The target is the molecular chaperone Hsp90 from Lachnospiraceae.

Target sequence, possibly a single domain: MNESIVKAVKEMIEAPSCCPELETAGEIWLESLGTDAQEAATKALIAEAKMDICTIDSVYNFFVSDEGKKMFGEEKAKELAEHAKEVKTAGGKYCDCGACIGAKFITEHESEMYN

Starting nanobody, numbered sequentially like the target: QVQLQESGGGLVQPGGSLRLSCAASGFTVSSYRMSWVRQAPGEGREWVSRISAILGRTYYADSVKGRFTIARDNVKNTLYLLMDSLKSDDTAVYYCARSDSKRLSYGIYSYWGQGTQVTVSS

Predicted complex (target, then binder):
């Protein structure tokens, strides 16, 4: 198993932005390495990761919303909303938070996750 | 009905310790990802720690790593936060929160307790 993929999964599930379903799938996948369960756990993890990658527009809309401001405070929410605009201006279509970066990485390297 | 009740806060000196409790009812605490989130006056909410639903793995914000420990007691259906080496920056209302099945949503929590005040002051 490629060490960089294992590291990416660990960083993804540790990210504050990682949802419970992706966290669970990642934890199960880490436990499955080197066992007969690895193939099924990989498929489940990749399926969850594909569903969880946020568009940069949805990230922006969350941080300018009342819920985003309540959760993070107005100053931090504004900072994160401005970052999302910078990502979009640079041509990015997806969220660049730790969980989404990890999710995108493993979906792009799926074939390497089957040993 | 889902209810979360925090307790164990108080006034403590820098370097001191506290144990916060979160009594849960209406659900089994081990079935959900459970979190501690804190809010200082005039600030946004800051995630502190969480424990995963199935495997019970623990995760911590960098600001509290090595000082705080999250734990759960499935017999008492209670979540704990053990806080050591407390600093003035730890002064906040501490909330226990339950995460439901949601996709990447920046830590949106479905249920919250009322909070318990922790004050670290000489």
């Amino acid at each position: 198993m490629n060490e960089s993929i294992v590291k990416a999964v660990k960083e993804m599930i540790e990210a504050p932005s990682c949802c419970p379903e992706l966290e669970t799938a990642g934890e199960i996948w880490l436990e499955s390495l080197g066992t007969d369960a690895q193939e099924a756990a990989t498929k489940a993890l990749i399926a969850e990761a594909k569903m969880d990658i946020c568009t940069i527009d949805s990230v922006y809309n969350f941080f300018v919303s009342d819920e985003g401001k309540k959760m993070f405070g107005e100053e931090k929410a504004k900072e994160l909303a401005e970052h999302a605009k910078e990502v979009k201006t640079a041509g990015g279509k997806y969220c660049d938070c730790g969980a989404c970066i990890g999710a995108k990485f493993i979906t792009e390297h799926e074939s390497e996750m089957y040993n | 009905q889902v209810q979360l009740q925090e307790s164990g806060g108080g006034l403590v000196q820098p370097g001191g310790s506290l144990r916060l409790s979160c009594a849960a009812s209406g659900f089994t605490v081990s079935s959900y990802r459970m979190s501690w989130v804190r809010q200082a006056p005039g600030e946004g909410r800051e995630w502190v720690s969480r424990i995963s639903a199935i495997l019970g793995r623990t995760y911590y914000a960098d600001s509290v790593k090595g000082r705080f420990t999250i734990a759960r007691d499935n017999v008492k259906n209670t979540l704990y936060l053990l806080m050591d080496s407390l600093k003035s920056d730890d002064t906040a209302v501490y909330y226990c929160a339950r995460s439901d099945s949601k996709r990447l949503s920046y830590g949106i929590y479905s249920y919250w307790g009322q909070g318990t005040q922790v004050t670290v002051s000489s």

All structures and binding effects described here were computed, and none was measured.

## Round 1: R33D and L104Y

The starting nanobody, as the current lead, received R33D in CDR1 and L104Y in CDR3. Arg33 had formed a salt bridge with target Glu23, hydrogen-bonded to the Cys18 backbone and rested against Pro20. Leu104 had touched target Cys18, Cys19, Asp52 and Cys100.

With both edits, the binder was predicted to bind far less avidly. It could not be placed reliably on the target. An aspartate near target Glu23 would probably be repelled, although the bulkier Tyr104 may also have contributed.

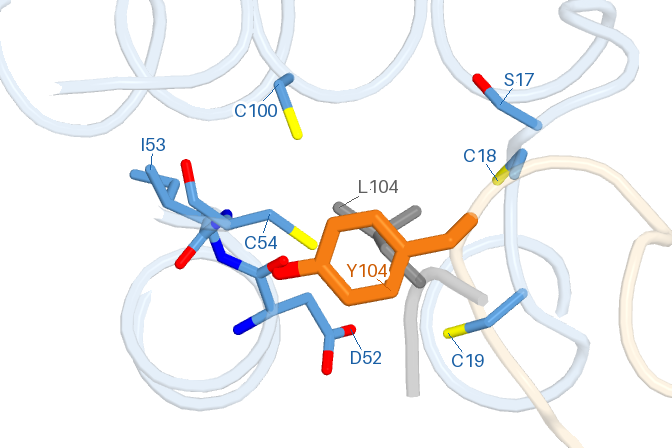
L104Y laid onto the earlier pose, with the old side chain gray, the new one orange and target residues, including Cys19 and Asp52, blue. Each close-up shows one of several predicted models, with close polar atoms joined by dashes; a bond that most other predictions lack is treated as absent in the text.

## Round 2: Y59M and S105V

Y59M replaced a CDR2 tyrosine that lay against target Ile13, Glu14 and Glu23 and hydrogen-bonded to Glu27. S105V replaced a CDR3 serine that grazed target Ser17 and Phe62.

In silico, affinity declined relative to the current lead. The new contacts were uncertain. Methionine lacks tyrosine's ring and hydroxyl, a plausible cost that could not be separated from the valine's effect.

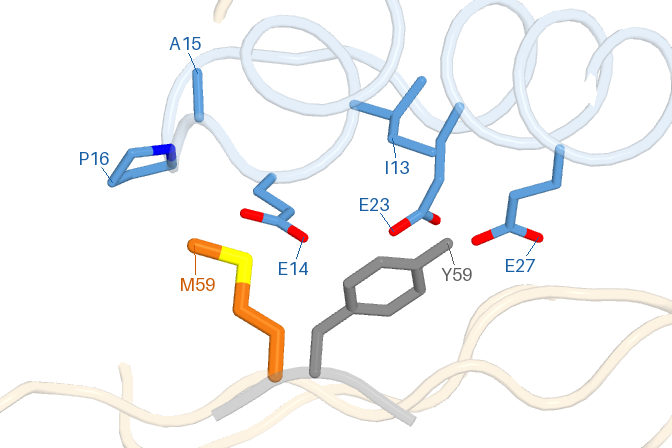
Y59M beside target Ile13, Glu14, Glu23 and Glu27.

## Round 3: S52Y

S52Y enlarged a CDR2 serine that sat against target Glu23 and hydrogen-bonded to Glu27.

Through this edit, predicted affinity fell steeply. No dependable binding geometry emerged. Serine probably fitted a tight polar space that could not accommodate an aromatic ring.

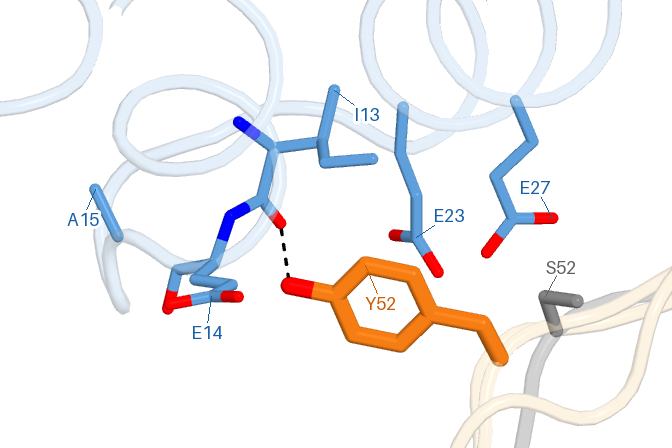
S52Y near target Glu23 and Glu27.

## Round 4: I54L and Y59K

I54L and Y59K both altered CDR2. Ile54 had touched target Thr24, while Tyr59 had engaged target Ile13, Glu14, Glu23 and Glu27.

Once these edits were made, the binder was expected to bind much worse. Its placement was unresolved. Lysine's charge might seem suited to the glutamates, but it may have been a poor substitute for the ring's packing, and leucine's different branching could also have mattered.

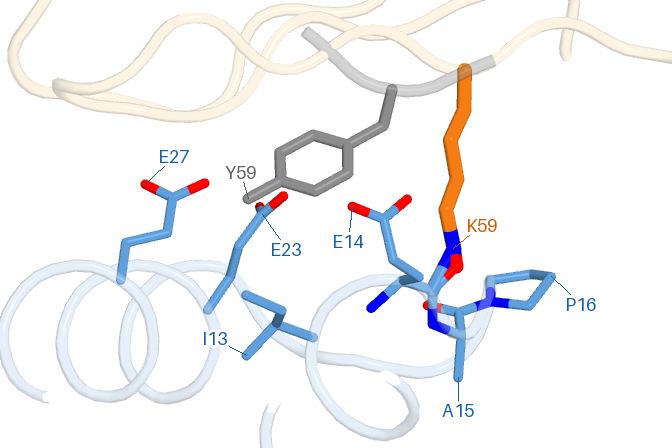
Y59K among target Ile13, Glu14, Glu23 and Glu27.

## Round 5: R57Y

R57Y removed a CDR2 arginine that leaned on target Glu27 and formed a salt bridge with Glu31.

With the current lead as the baseline, the edit kept computed affinity about level and was not carried forward. Tyr57 still touched target Glu27 and now hydrogen-bonded to Glu31, suggesting that a neutral donor could stand in for the charge here.

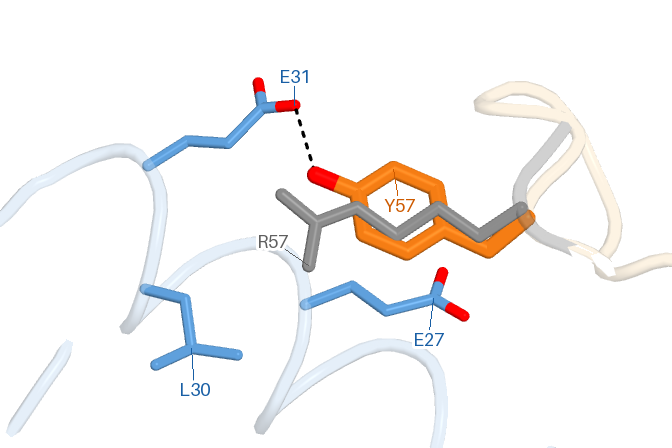
R57Y with target Glu27, Leu30 and Glu31.

## Round 6: R33N

R33N changed only the CDR1 arginine that had reached target Cys18, Pro20 and Glu23.

With asparagine there, the modelled binder bound far less avidly. No trustworthy complex was obtained, but this edit isolated the importance of Arg33. Asparagine cannot form the salt bridge and was probably too short to reach the target backbone.

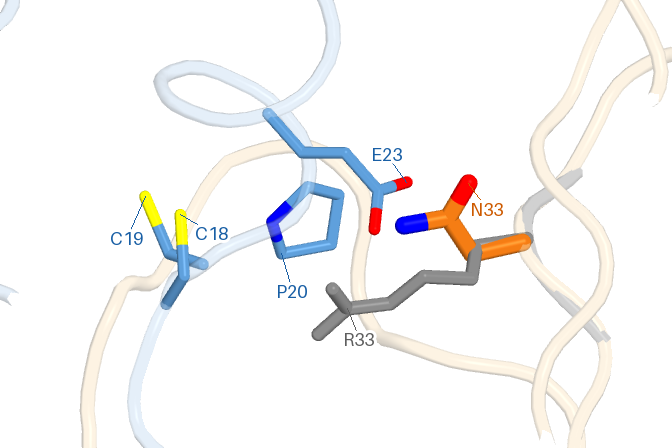
R33N laid onto the earlier pose, near target Cys18, Pro20 and Glu23.

## Round 7: Y59K and S105V

Y59K removed the binder's ring from beside target Ile13, Glu14 and Glu23, along with its bond to Glu27. S105V replaced the serine lightly touching target Ser17 and Phe62.

The variant's computed affinity dropped below that of the current lead. Its contacts could not be assigned. Every replacement of Tyr59 had accompanied a loss, which suggested a useful tyrosine, although none was tested alone.

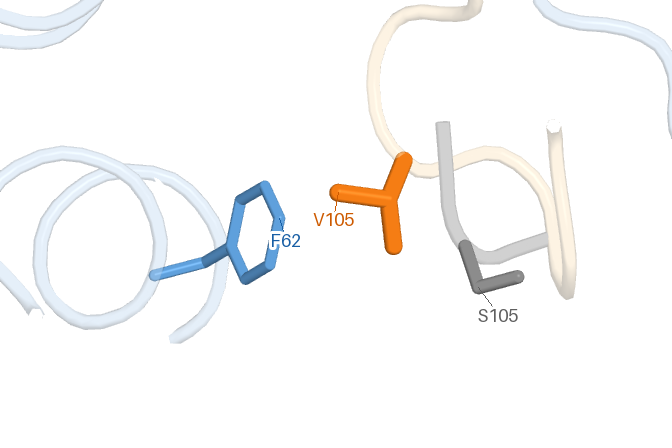
S105V next to target Phe62.

## Round 8: R50L and I108K

R50L replaced a CDR2 arginine that paired with target Glu23 and hydrogen-bonded to the backbones of Ile13 and Ala15. I108K replaced a CDR3 isoleucine resting on target Phe62.

With the binder so modified, predicted affinity fell sharply. The pose was left in doubt. Either edit could have been responsible, since leucine cannot make arginine's polar bonds and lysine would bring charge to a hydrophobic contact.

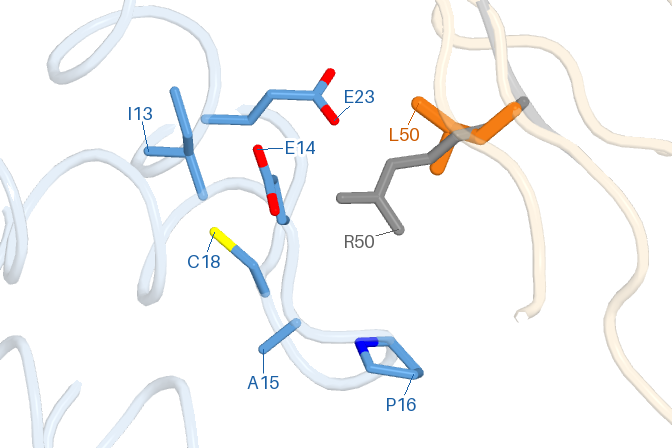
R50L laid onto the earlier pose, near target Ile13, Ala15 and Glu23.

## Round 9: S101R

S101R lengthened a CDR3 serine that hydrogen-bonded to target Glu21.

After this edit, the binder was expected to bind about equally well, and the current lead stayed. Arg101 only brushed target Glu21. Packing was also lost between binder Arg45 and target Met71, and between binder Tyr59 and target Glu23. These thinner contacts did not explain the level result.

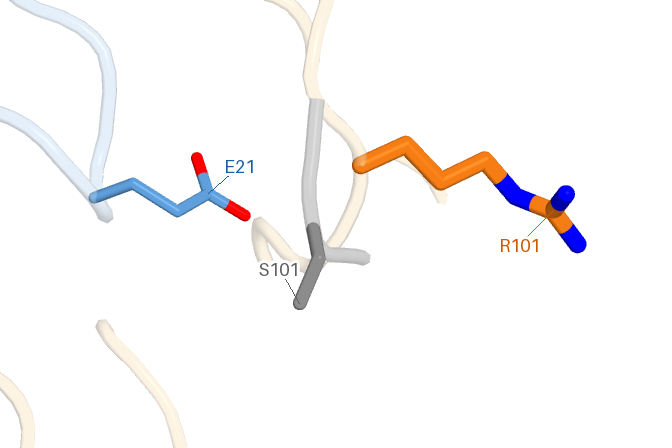
S101R beside target Glu21.

## Round 10: R33Y and Y106I

R33Y replaced the arginine engaging target Cys18, Pro20 and Glu23. Y106I replaced a CDR3 tyrosine nestled in a largely hydrophobic target patch of Ser17, Val59, Phe62, Phe63, Phe72 and Cys97.

Against the current lead, the pair greatly lowered modelled affinity. No convincing arrangement was found. Losing Arg33 may have sufficed, and the smaller isoleucine may also have underfilled the patch.

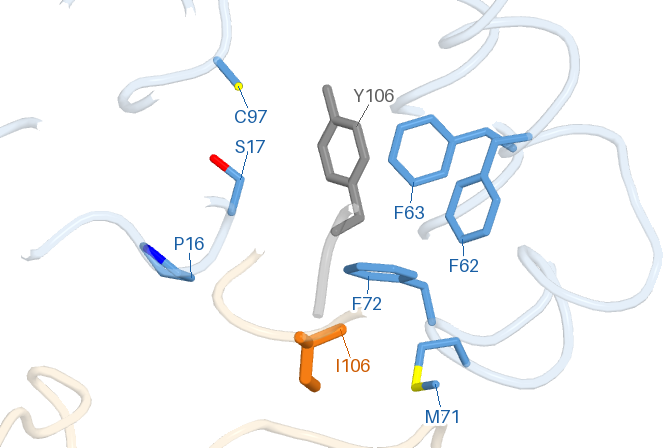
Y106I laid onto the earlier pose, among target Phe62, Phe63 and Phe72.

## Round 11: R33Y and Y106N

R33Y again removed the salt bridge to target Glu23, while Y106N put a small polar residue where tyrosine had met the target's phenylalanines.

With these edits, predicted binding was far weaker. The interface could not be modelled with confidence. Asparagine seemed ill suited to a hydrophobic patch, but the shared R33Y prevented a clean reading of either Tyr106 replacement.

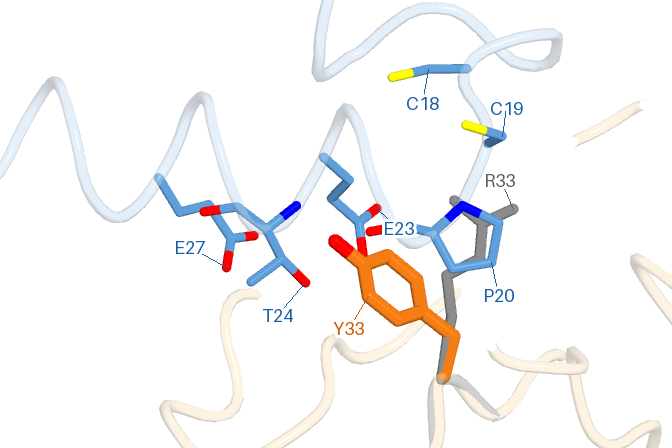
R33Y laid onto the earlier pose, near target Cys18, Pro20 and Glu23.

## Round 12: R103H

R103H exchanged a CDR3 arginine that lay against target Glu21 and Glu48, forming a salt bridge with the latter.

In silico, affinity improved, and this variant became the current lead. His103 retained both neighbours, hydrogen-bonded to target Glu48 and added packing against Met51. Binder Ser105 also gained a hydrogen bond to the backbone of target Asp52. The compact ring may have let the loop settle more snugly.

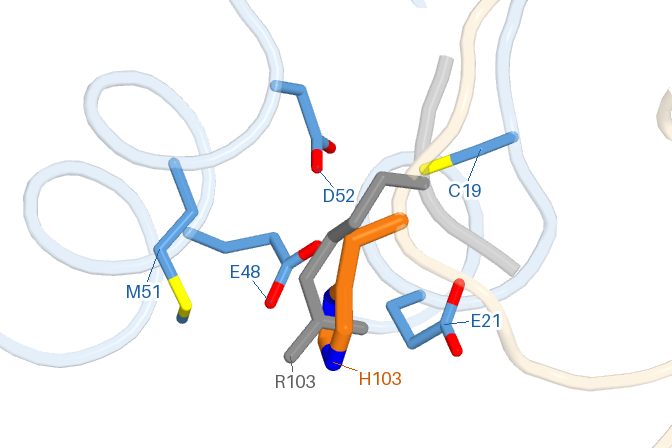
R103H with target Glu21, Glu48 and Met51.

## Round 13: D100F

D100F, added on top of R103H, replaced a CDR3 aspartate in only marginal contact with target Pro20.

Through this edit, computed affinity fell a long way. No reliable pose remained, and the old contact did not account for the loss. Asp100 may have supported the loop's shape.

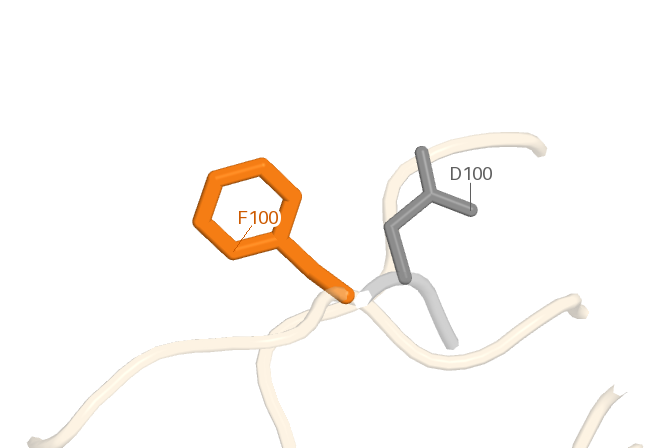
D100F laid onto the earlier pose, with no target residue close enough to be drawn.

## Round 14: S105Q

S105Q extended the CDR3 serine that, in the current lead, hydrogen-bonded to the backbone of target Asp52.

With glutamine in place, the binder was expected to bind better, and S105Q joined R103H in the current lead. Gln105 hydrogen-bonded to the backbone of target Cys19 instead and lay against Cys19 and Cys100. Its longer reach probably allowed it to combine a polar bond with packing.

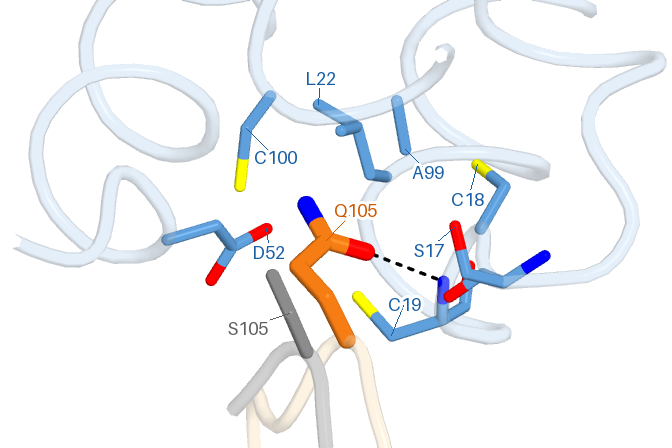
S105Q near target Cys19, Asp52 and Cys100.

## Round 15: S52Y and Q105Y

S52Y replaced the serine bonded to target Glu27, and Q105Y replaced the glutamine touching target Cys19 and Cys100.

Relative to the current lead, the edits lowered predicted affinity severely and were dropped. The resulting contacts were unclear. S52Y alone had caused a large loss in round 3, so little could be inferred about Tyr105.

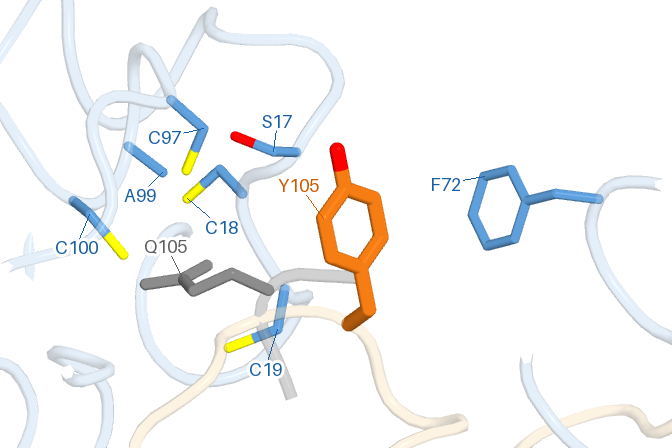
Q105Y near target Ser17, Cys19 and Cys100.

## Round 16: L104F and Y106W

L104F and Y106W enlarged two CDR3 residues. In the current lead, Leu104 only skimmed target Cys19, while Tyr106 touched target Val59, Phe62, Phe63 and Cys95.

With both edits, the binder was predicted to bind more avidly, and both were kept. Phe104 met target Cys54 and Phe62. Trp106 contacted target Ser17, Val59, Phe62, Phe63, Phe72, Leu80 and Cys97, with a backbone-to-backbone hydrogen bond to Ser17. Binder Arg45 gained a similar bond with target Phe72. The larger aromatics probably filled the hydrophobic patch more fully, although neither could be credited alone.

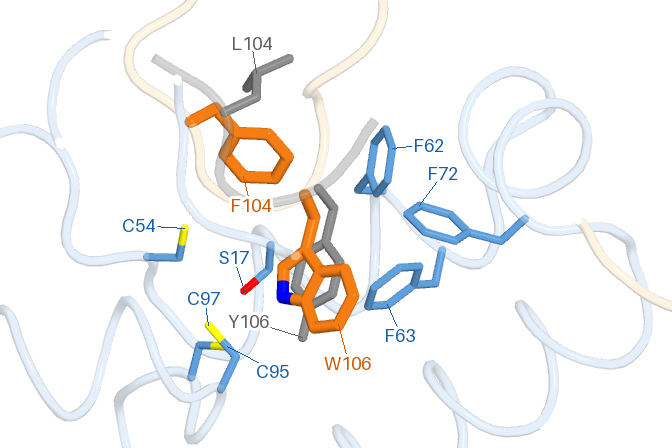
L104F and Y106W with target Ser17, Cys54, Phe62, Phe63 and Phe72.

## The final design

The best design of the series carried R103H, L104F, S105Q and Y106W. Its predicted binding was far better than the starting nanobody's, and its interface was modelled with moderate confidence.

Final sequence: QVQLQESGGGLVQPGGSLRLSCAASGFTVSSYRMSWVRQAPGEGREWVSRISAILGRTYYADSVKGRFTIARDNVKNTLYLLMDSLKSDDTAVYYCARSDSKHFQWGIYSYWGQGTQVTVSS

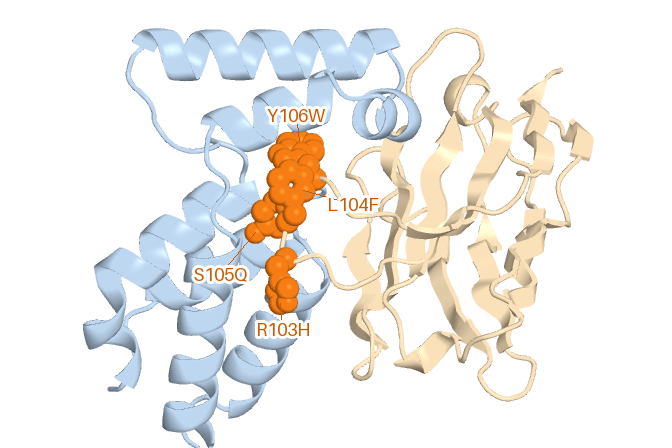
The final complex, with the target pale blue, the binder pale orange and the side chains changed from the start as orange spheres.

## What the predictions favored

Around target Glu23 and Glu27, the predictions favored keeping the binder's polar network: Arg33 and Arg50 for salt bridges and bonds to the target backbone, a small Ser52, and an aromatic hydrogen-bond donor in Tyr59. Single edits supported Arg33 and Ser52, whereas the case for Arg50 and Tyr59 rested on paired edits. Positive charge was not rewarded everywhere on this acidic surface, since tyrosine matched arginine at binder position 57 and arginine added nothing at 101.

In CDR3, the predictions favored a compact His103 beside target Glu48 and Met51, a long polar Gln105 reaching target Cys19, and the aromatic pair Phe104 and Trp106 around target Phe62. They argued against replacing binder Arg33 or placing a bulky ring at 52 or 100, even though Asp100 made little contact. Smaller side chains at 106 and lysine at 108 also looked best avoided, though each was seen only alongside the loss of an interface arginine.